# Reshaping a nanobody against a GTF2I repeat protein

The target was a segment of general transcription factor II-I repeat domain-containing protein 1, from Old World monkeys and apes (Catarrhini).

Target sequence: GSSGSSGLREQVKELFNEKYGEALGLNRPVLVPYKLIRDSPDAVEVTGLPDDIPFRNPNTYDIHRLEKILKAREHVRMVIINQSGPSSG

The binder was a nanobody of 115 residues.

Starting sequence: QVQLVESGGGLVQAGGSLRLSCAASGFTAGLVVNYWYRQAPGKEREWVAAIYPLDDYTEYADSVKGRFTISRDNAKNTVYLQMNSLKPEDTAVYYCYVRTRNEYWGQGTQVTVSA

Here is the predicted structure of the unmutated complex.
């Protein structure tokens, strides 16, 4: 059988690092800067997660959420969001 | 809208130092890989250095290792290239570059190293 929750947690971390690297235009994983993203919540858009799962550091997910994310891994995407200029409002 | 503006280029004697700056706007520089490239007349643009988002991990082209240092000031949203022990072969236009959804280049700053 597969490993327990620590193995699933590492797989989700690897998945997120792979998708972050792809968002940066790379063919390699890049460590996700969770603290900086938390401090700039509109700077990174994450799509394709199951509807009831917010994007967070995988250390904070329970085992059921880790499993759901891995089942949906082909749909997970990350995009760095450009900030709008001022005015027009 | 994303903008990258380089500054700090100029004329310097061999063995001298310069510090280039890349002021970023329209995105958070600490979330992406920030690159320096350079292009000498008649040559292809070549990669010089990169700084990654987490723990300020850095990489350098072999030709500049030990002489150049890339850094980032997140409070100023600015990336730097400290260039020491400059050689005439470092003469080039230096560009900062990032890739998010699209590729973005600065306008470039000229560095000229005289013998």
């Amino acid at each position: 059988g597969s490993s327990g929750s620590s193995g699933l947690r590492e797989q989700v971390k690897e998945l997120f690092n792979e998708k972050y690297g792809e968002a940066l235009g790379l063919n390699r994983p890049v460590l996700v800067p969770y603290k900086l993203i938390r401090d700039s919540p509109d700077a990174v858009e994450v799509t394709g997660l199951p509807d009831d799962i917010p994007f967070r550091n995988p250390n904070t997910y329970d085992i059921h959420r880790l499993e759901k994310i891995l089942k949906a891994r082909e749909h997970v995407r990350m995009v760095i969001i450009n900030q709008s200029g001022p005015s027009s409002g | 809208q994303v903008q990258l503006v380089e500054s700090g280029g100029g004329l310097v004697q061999a063995g001298g130092s310069l510090r280039l700056s890349c002021a970023a706007s329209g995105f958070t520089a600490g979330l992406v890989v920030n690159y320096w490239y350079r292009q000498a007349p008649g040559k292809e643009r070549e990669w010089v250095a990169a700084i990654y988002p987490l723990d300020d991990y850095t990489e350098y082209a072999d030709s500049v290792k030990g002489r150049f240092t890339i850094s980032r000031d997140n409070a100023k949203n600015t990336v730097y290239l400290q260039m020491n022990s400059l050689k005439p072969e470092d003469t080039a236009v230096y560009y900062c570059y990032v890739r998010t959804r699209n590729e973005y280049w600065g306008q470039g700053t000229q560095v000229t190293v005289s013998a």

The site combined helix residues (Y20, L24, L36, A43), a strand residue (I80) and loops running from L26 to P33 and from N82 to S84. It was largely hydrophobic, with polar groups at R28, N82 and Q83. All structures and binding effects described here were computed, and none was measured in a laboratory.

Each mutant was built from the template, meaning the best design up to that point, and compared with it. Replacements always refer to the binder, whose binding loops are CDR1, CDR2 and CDR3. Both chains are numbered sequentially, without an antibody numbering scheme.

## L54G

L54G gave a better predicted binder. In CDR2, the leucine had rested against target L31 and P33, which glycine only grazed. However, binder L31 now reached target P33, and binder D55 met target L31. Removing the side chain probably let its neighbours settle closer. This mutant became the template.

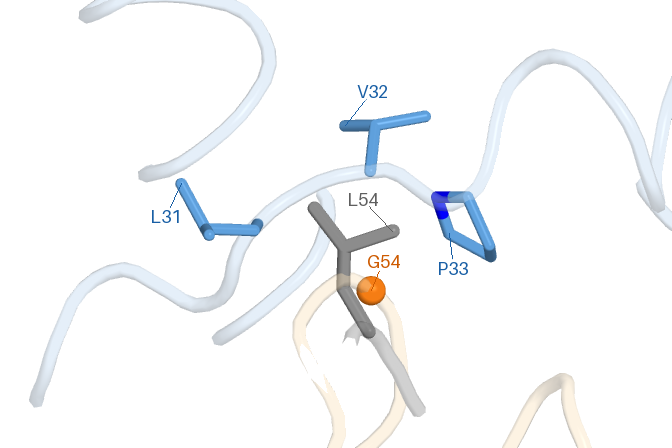
L54G beside target L31, V32 and P33, with the old side chain gray, the new one orange and target residues blue. Throughout, dashed lines are the polar contacts of just the one model drawn; a bond that most other predictions lack is treated as absent in the text.

## L31V + Y35M + Y52V

This mutant's modelled grip was looser than the template's. In CDR1, V31 kept the backbone hydrogen bond to target Y20 but traded P33 and L36 for A43, while M35 lost a faint contact with target L26. In CDR2, V52 lay against target V30 instead of R28, and binder P53 shifted from target V30 and P33 to Y20. The smaller side chains may have reseated the loops, though no single replacement could be blamed.

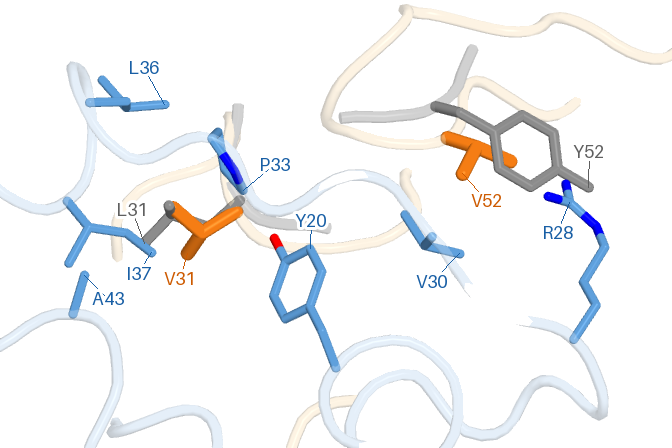
L31V and Y52V among target Y20, R28, V30, P33, L36 and A43.

## P53V + G54F + D55Y

Predicted affinity fell sharply with P53V + G54F + D55Y. This CDR2 stretch had covered target V30, L31 and P33, but the mutant could not be placed reliably. Losing both proline's rigidity and glycine's compactness may have distorted the turn.

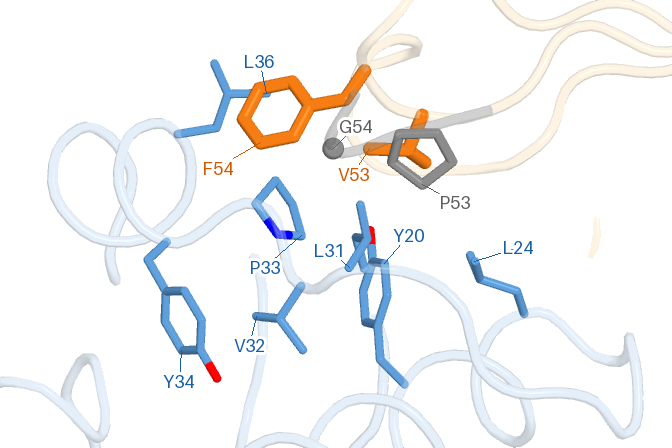
P53V and G54F near target L31, V32, P33 and L36.

## G30M

Of the template and G30M, the template was predicted to bind far better. The CDR1 glycine had only brushed target P33 and L36. Methionine pressed against L36, but binder P53 lost target P33, suggesting that the added bulk pushed the surfaces apart.

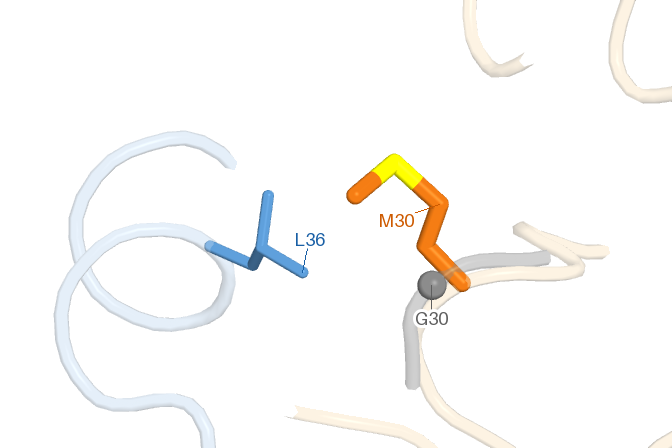
G30M next to target L36.

## F27H + P53L + E59D

With F27H + P53L + E59D in place, the binder was expected to hold much more loosely. Previously, F27 had skimmed target N82 and Q83, P53 had sat on V30 and P33, and E59 had lain just within reach of R28. No trustworthy complex emerged, so the cause remained unclear.

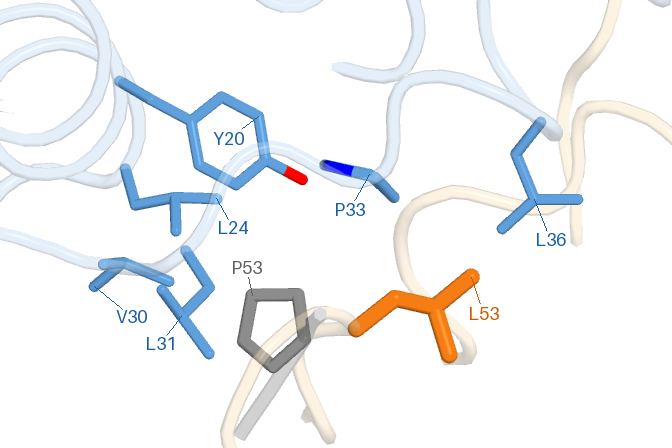
P53L near target Y20, V30, P33 and L36.

## R101Q

For R101Q, computed association was on par with the template's. Arginine and glutamine both leaned on target V79 from CDR3, so the positive charge seemed dispensable. The template was kept.

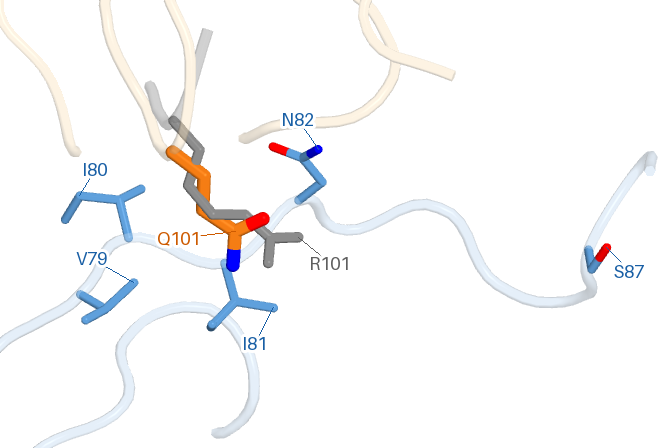
R101Q beside target V79, I80 and N82.

## R99I

R99I made a worse predicted binder. This CDR3 arginine had lightly touched target L24, whereas isoleucine made no lasting contact. So small a change explained little, though an exposed position may suit a flexible, charged side chain better than a branched, hydrophobic one.

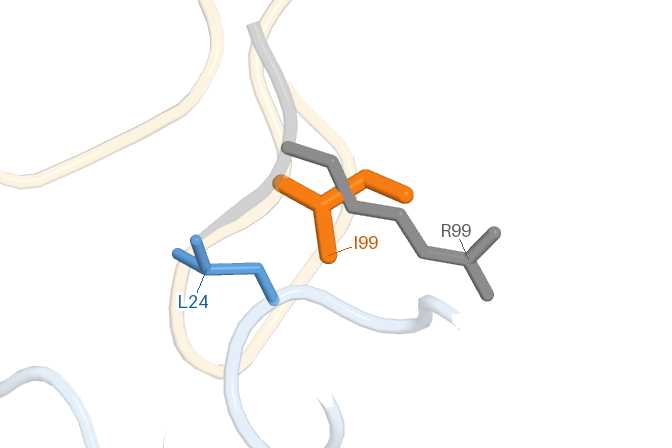
R99I near target L24.

## T28I

The modelled grip of T28I was tighter than before. In CDR1, threonine had hardly reached target S40, while isoleucine settled against target Q83. Glutamine has a nonpolar stem beneath its amide, which the larger hydrocarbon side chain could plausibly cover. This mutant became the template.

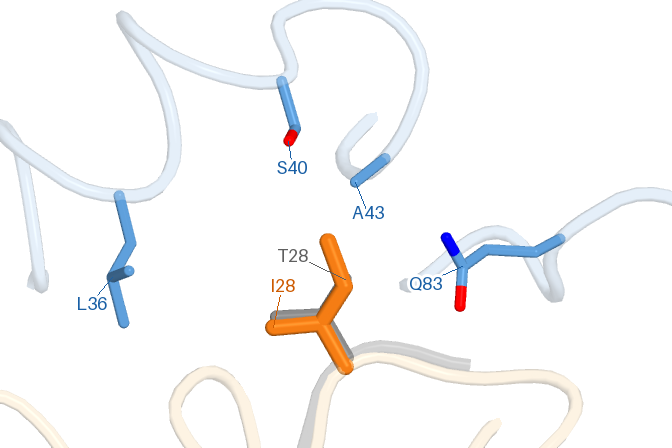
T28I among target L36, S40, A43 and Q83.

## V33S + Y52L + Y104D

Predicted affinity dropped steeply for V33S + Y52L + Y104D. In CDR1, serine grazed target L24 and L26 as valine had. L52, which has no hydroxyl, lost the hydrogen bond to target R28 and moved to L26. In CDR3, D104 lost the tyrosine's hydrogen bond to target N82. Binder P53 also slid from target P33 to Y20. Weakening both ends of the site together may have been the cost.

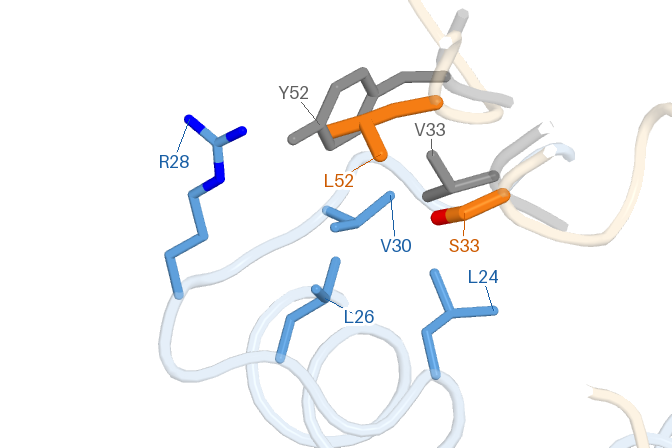
Y52L and V33S with target L24, L26, R28 and V30.

## R99K

Neither the template nor R99K was predicted to be the better binder. Arginine, which in this template lay against target G25, gave way to a lysine with no persistent contact. Since isoleucine had done worse, charge or flexibility probably mattered more than that contact. The template was unchanged.

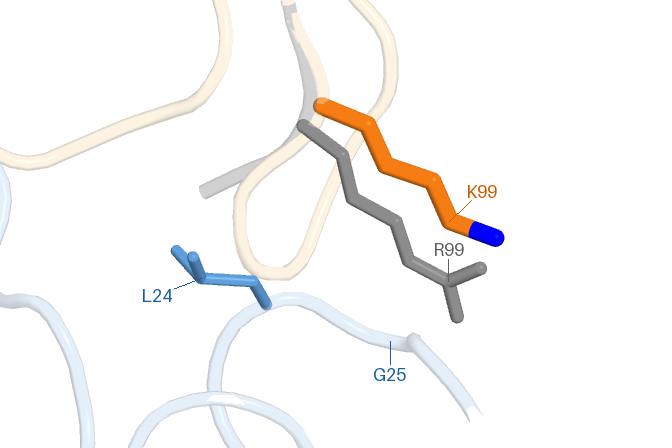
R99K near target L24 and G25.

## R101D

With R101D, the binder was expected to hold about as before. Aspartate left target V79 and hydrogen-bonded to target N82, while binder Y104 lost its own bond to N82. The exchange apparently balanced out, and the replacement was not carried forward.

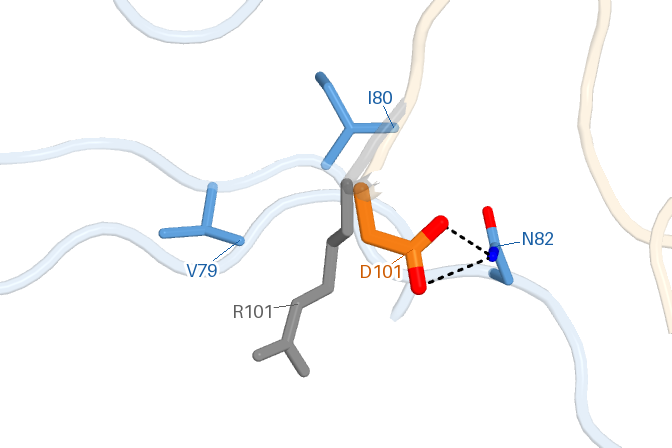
R101D beside target V79, I80 and N82.

## F27S

For F27S, computed association was less favorable than the template's. The CDR1 phenylalanine had only skimmed target N82 and Q83, and serine lost that touch. Hydrogen bonds from binder G26 to the target Q83 backbone and from binder T100 to target N82 also disappeared. The ring may therefore have braced the surrounding loops.

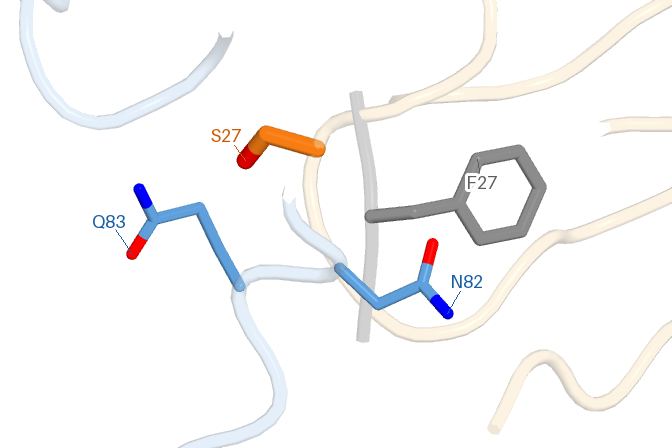
F27S next to target N82 and Q83.

## G30I + Y52G + G54I

G30I + Y52G + G54I produced a far worse predicted binder. Both glycines had sat near target P33, and Y52 had engaged target R28 and V30. The mutant yielded no dependable binding arrangement. Crowding around P33, loss of the tyrosine, or both could have been responsible.

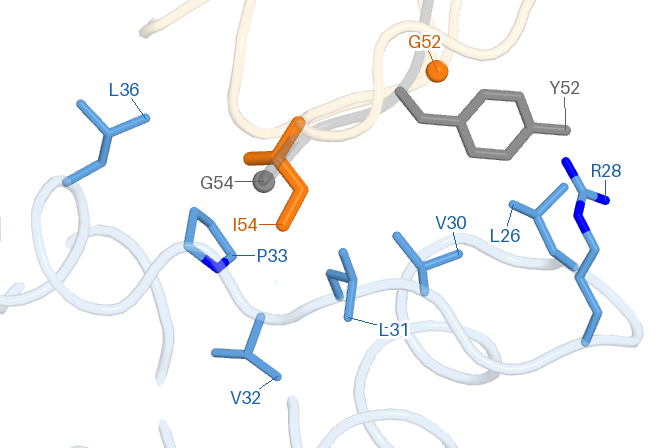
G54I and Y52G near target R28, V30, L31 and P33.

## L31V + D55L + R99L

This mutant's modelled grip was much looser than the template's. V31 kept the backbone bond to target Y20 but exchanged L36 for P33. L55 met target L31 as aspartate had, and L99 only brushed target L24 and G25. Binder N74, in the framework, gained target L36, while binder T100 lost its bond to target N82. The result echoed earlier losses involving valine at 31 and a hydrophobic residue at 99, without isolating either.

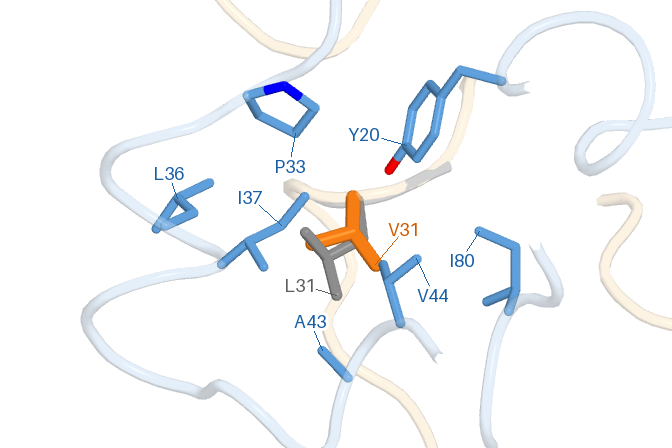
L31V among target Y20, P33, L36 and A43.

## V32L + Y57S + R99K

Predicted affinity rose with V32L + Y57S + R99K. In CDR1, L32 kept target I80 but gave up L24. Position 57 in CDR2 stayed clear of the target, and K99 left target G25. Binder G26 moved its backbone hydrogen bond from target Q83 to S84, while binder F27 settled against target N82 and binder I28 bonded to it through its backbone. Binder V2 and Y52 lost target N82 and V30, respectively.

CDR1 seemed to have found a better alignment along the target. R99K alone had been neutral, which pointed toward the other replacements or the combination. This mutant became the template.

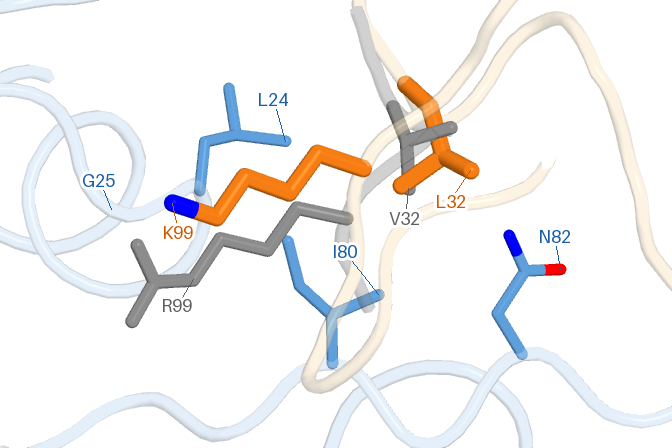
V32L and R99K with target L24, G25, I80 and N82.

## G26N

Between the template and G26N, the prediction favored neither. Asparagine preserved this CDR1 position's backbone hydrogen bond with target S84, an interaction that requires no side chain. Glycine was retained.

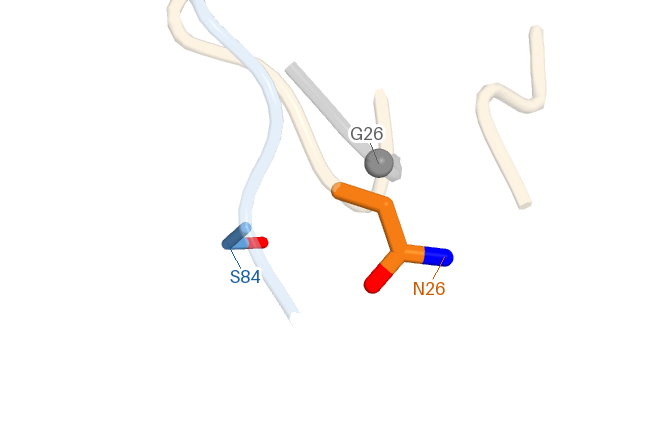
G26N beside target S84.

## V33T

With V33T, the binder was expected to hold more loosely. Threonine grazed target L24 and L26 just as valine had. Yet binder Y52 and P53 moved onto those leucines, and target R28 lost its hydrogen bond to Y52 and its salt bridge to binder E59. A hydroxyl in this hydrophobic setting may have displaced CDR2. The template stood.

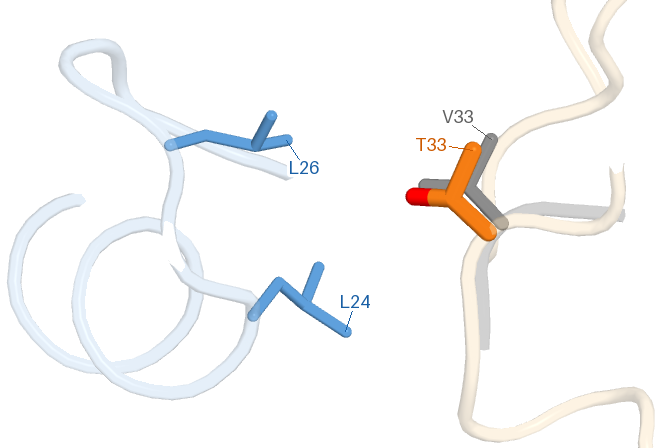
V33T near target L24 and L26.

## The final design

The best design carried T28I + V32L + L54G + Y57S + R99K. It was predicted to bind far better than the starting nanobody, and its interface was modelled with confidence.

Final sequence: QVQLVESGGGLVQAGGSLRLSCAASGFIAGLLVNYWYRQAPGKEREWVAAIYPGDDSTEYADSVKGRFTISRDNAKNTVYLQMNSLKPEDTAVYYCYVKTRNEYWGQGTQVTVSA

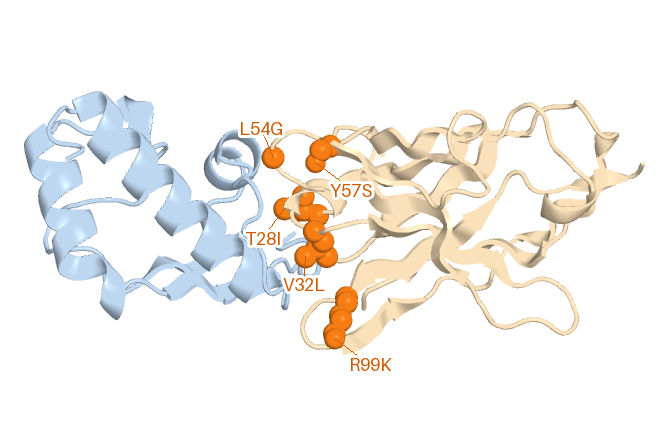
The final complex, with the target pale blue, the binder pale orange and side chains that differ from the start as orange spheres.

## What the target wanted from a binder

The predictions favored a hydrophobic centre flanked by polar anchors. At the centre, binder L31 covered target P33 and L36 and bonded to Y20 through its backbone, binder L32 met target I80, and binder P53 lay across target Y20, V30 and P33. On one flank, binder positions 26 to 28 followed target N82 to S84, with phenylalanine preferred over serine at 27 and isoleucine over threonine at 28. On the other, the hydroxyl of binder Y52 and the negative charge of binder E59 held target R28.

The predictions also favored glycine at binder positions 30 and 54, valine at 33, and arginine or lysine at 99, while 26 and 101 tolerated the replacements tried. They argued against bulk near target P33, a polar side chain at 33 and a hydrophobic one at 99. Every mutant that replaced binder L31, Y52 or P53 also fared worse, although those positions were only ever changed alongside others.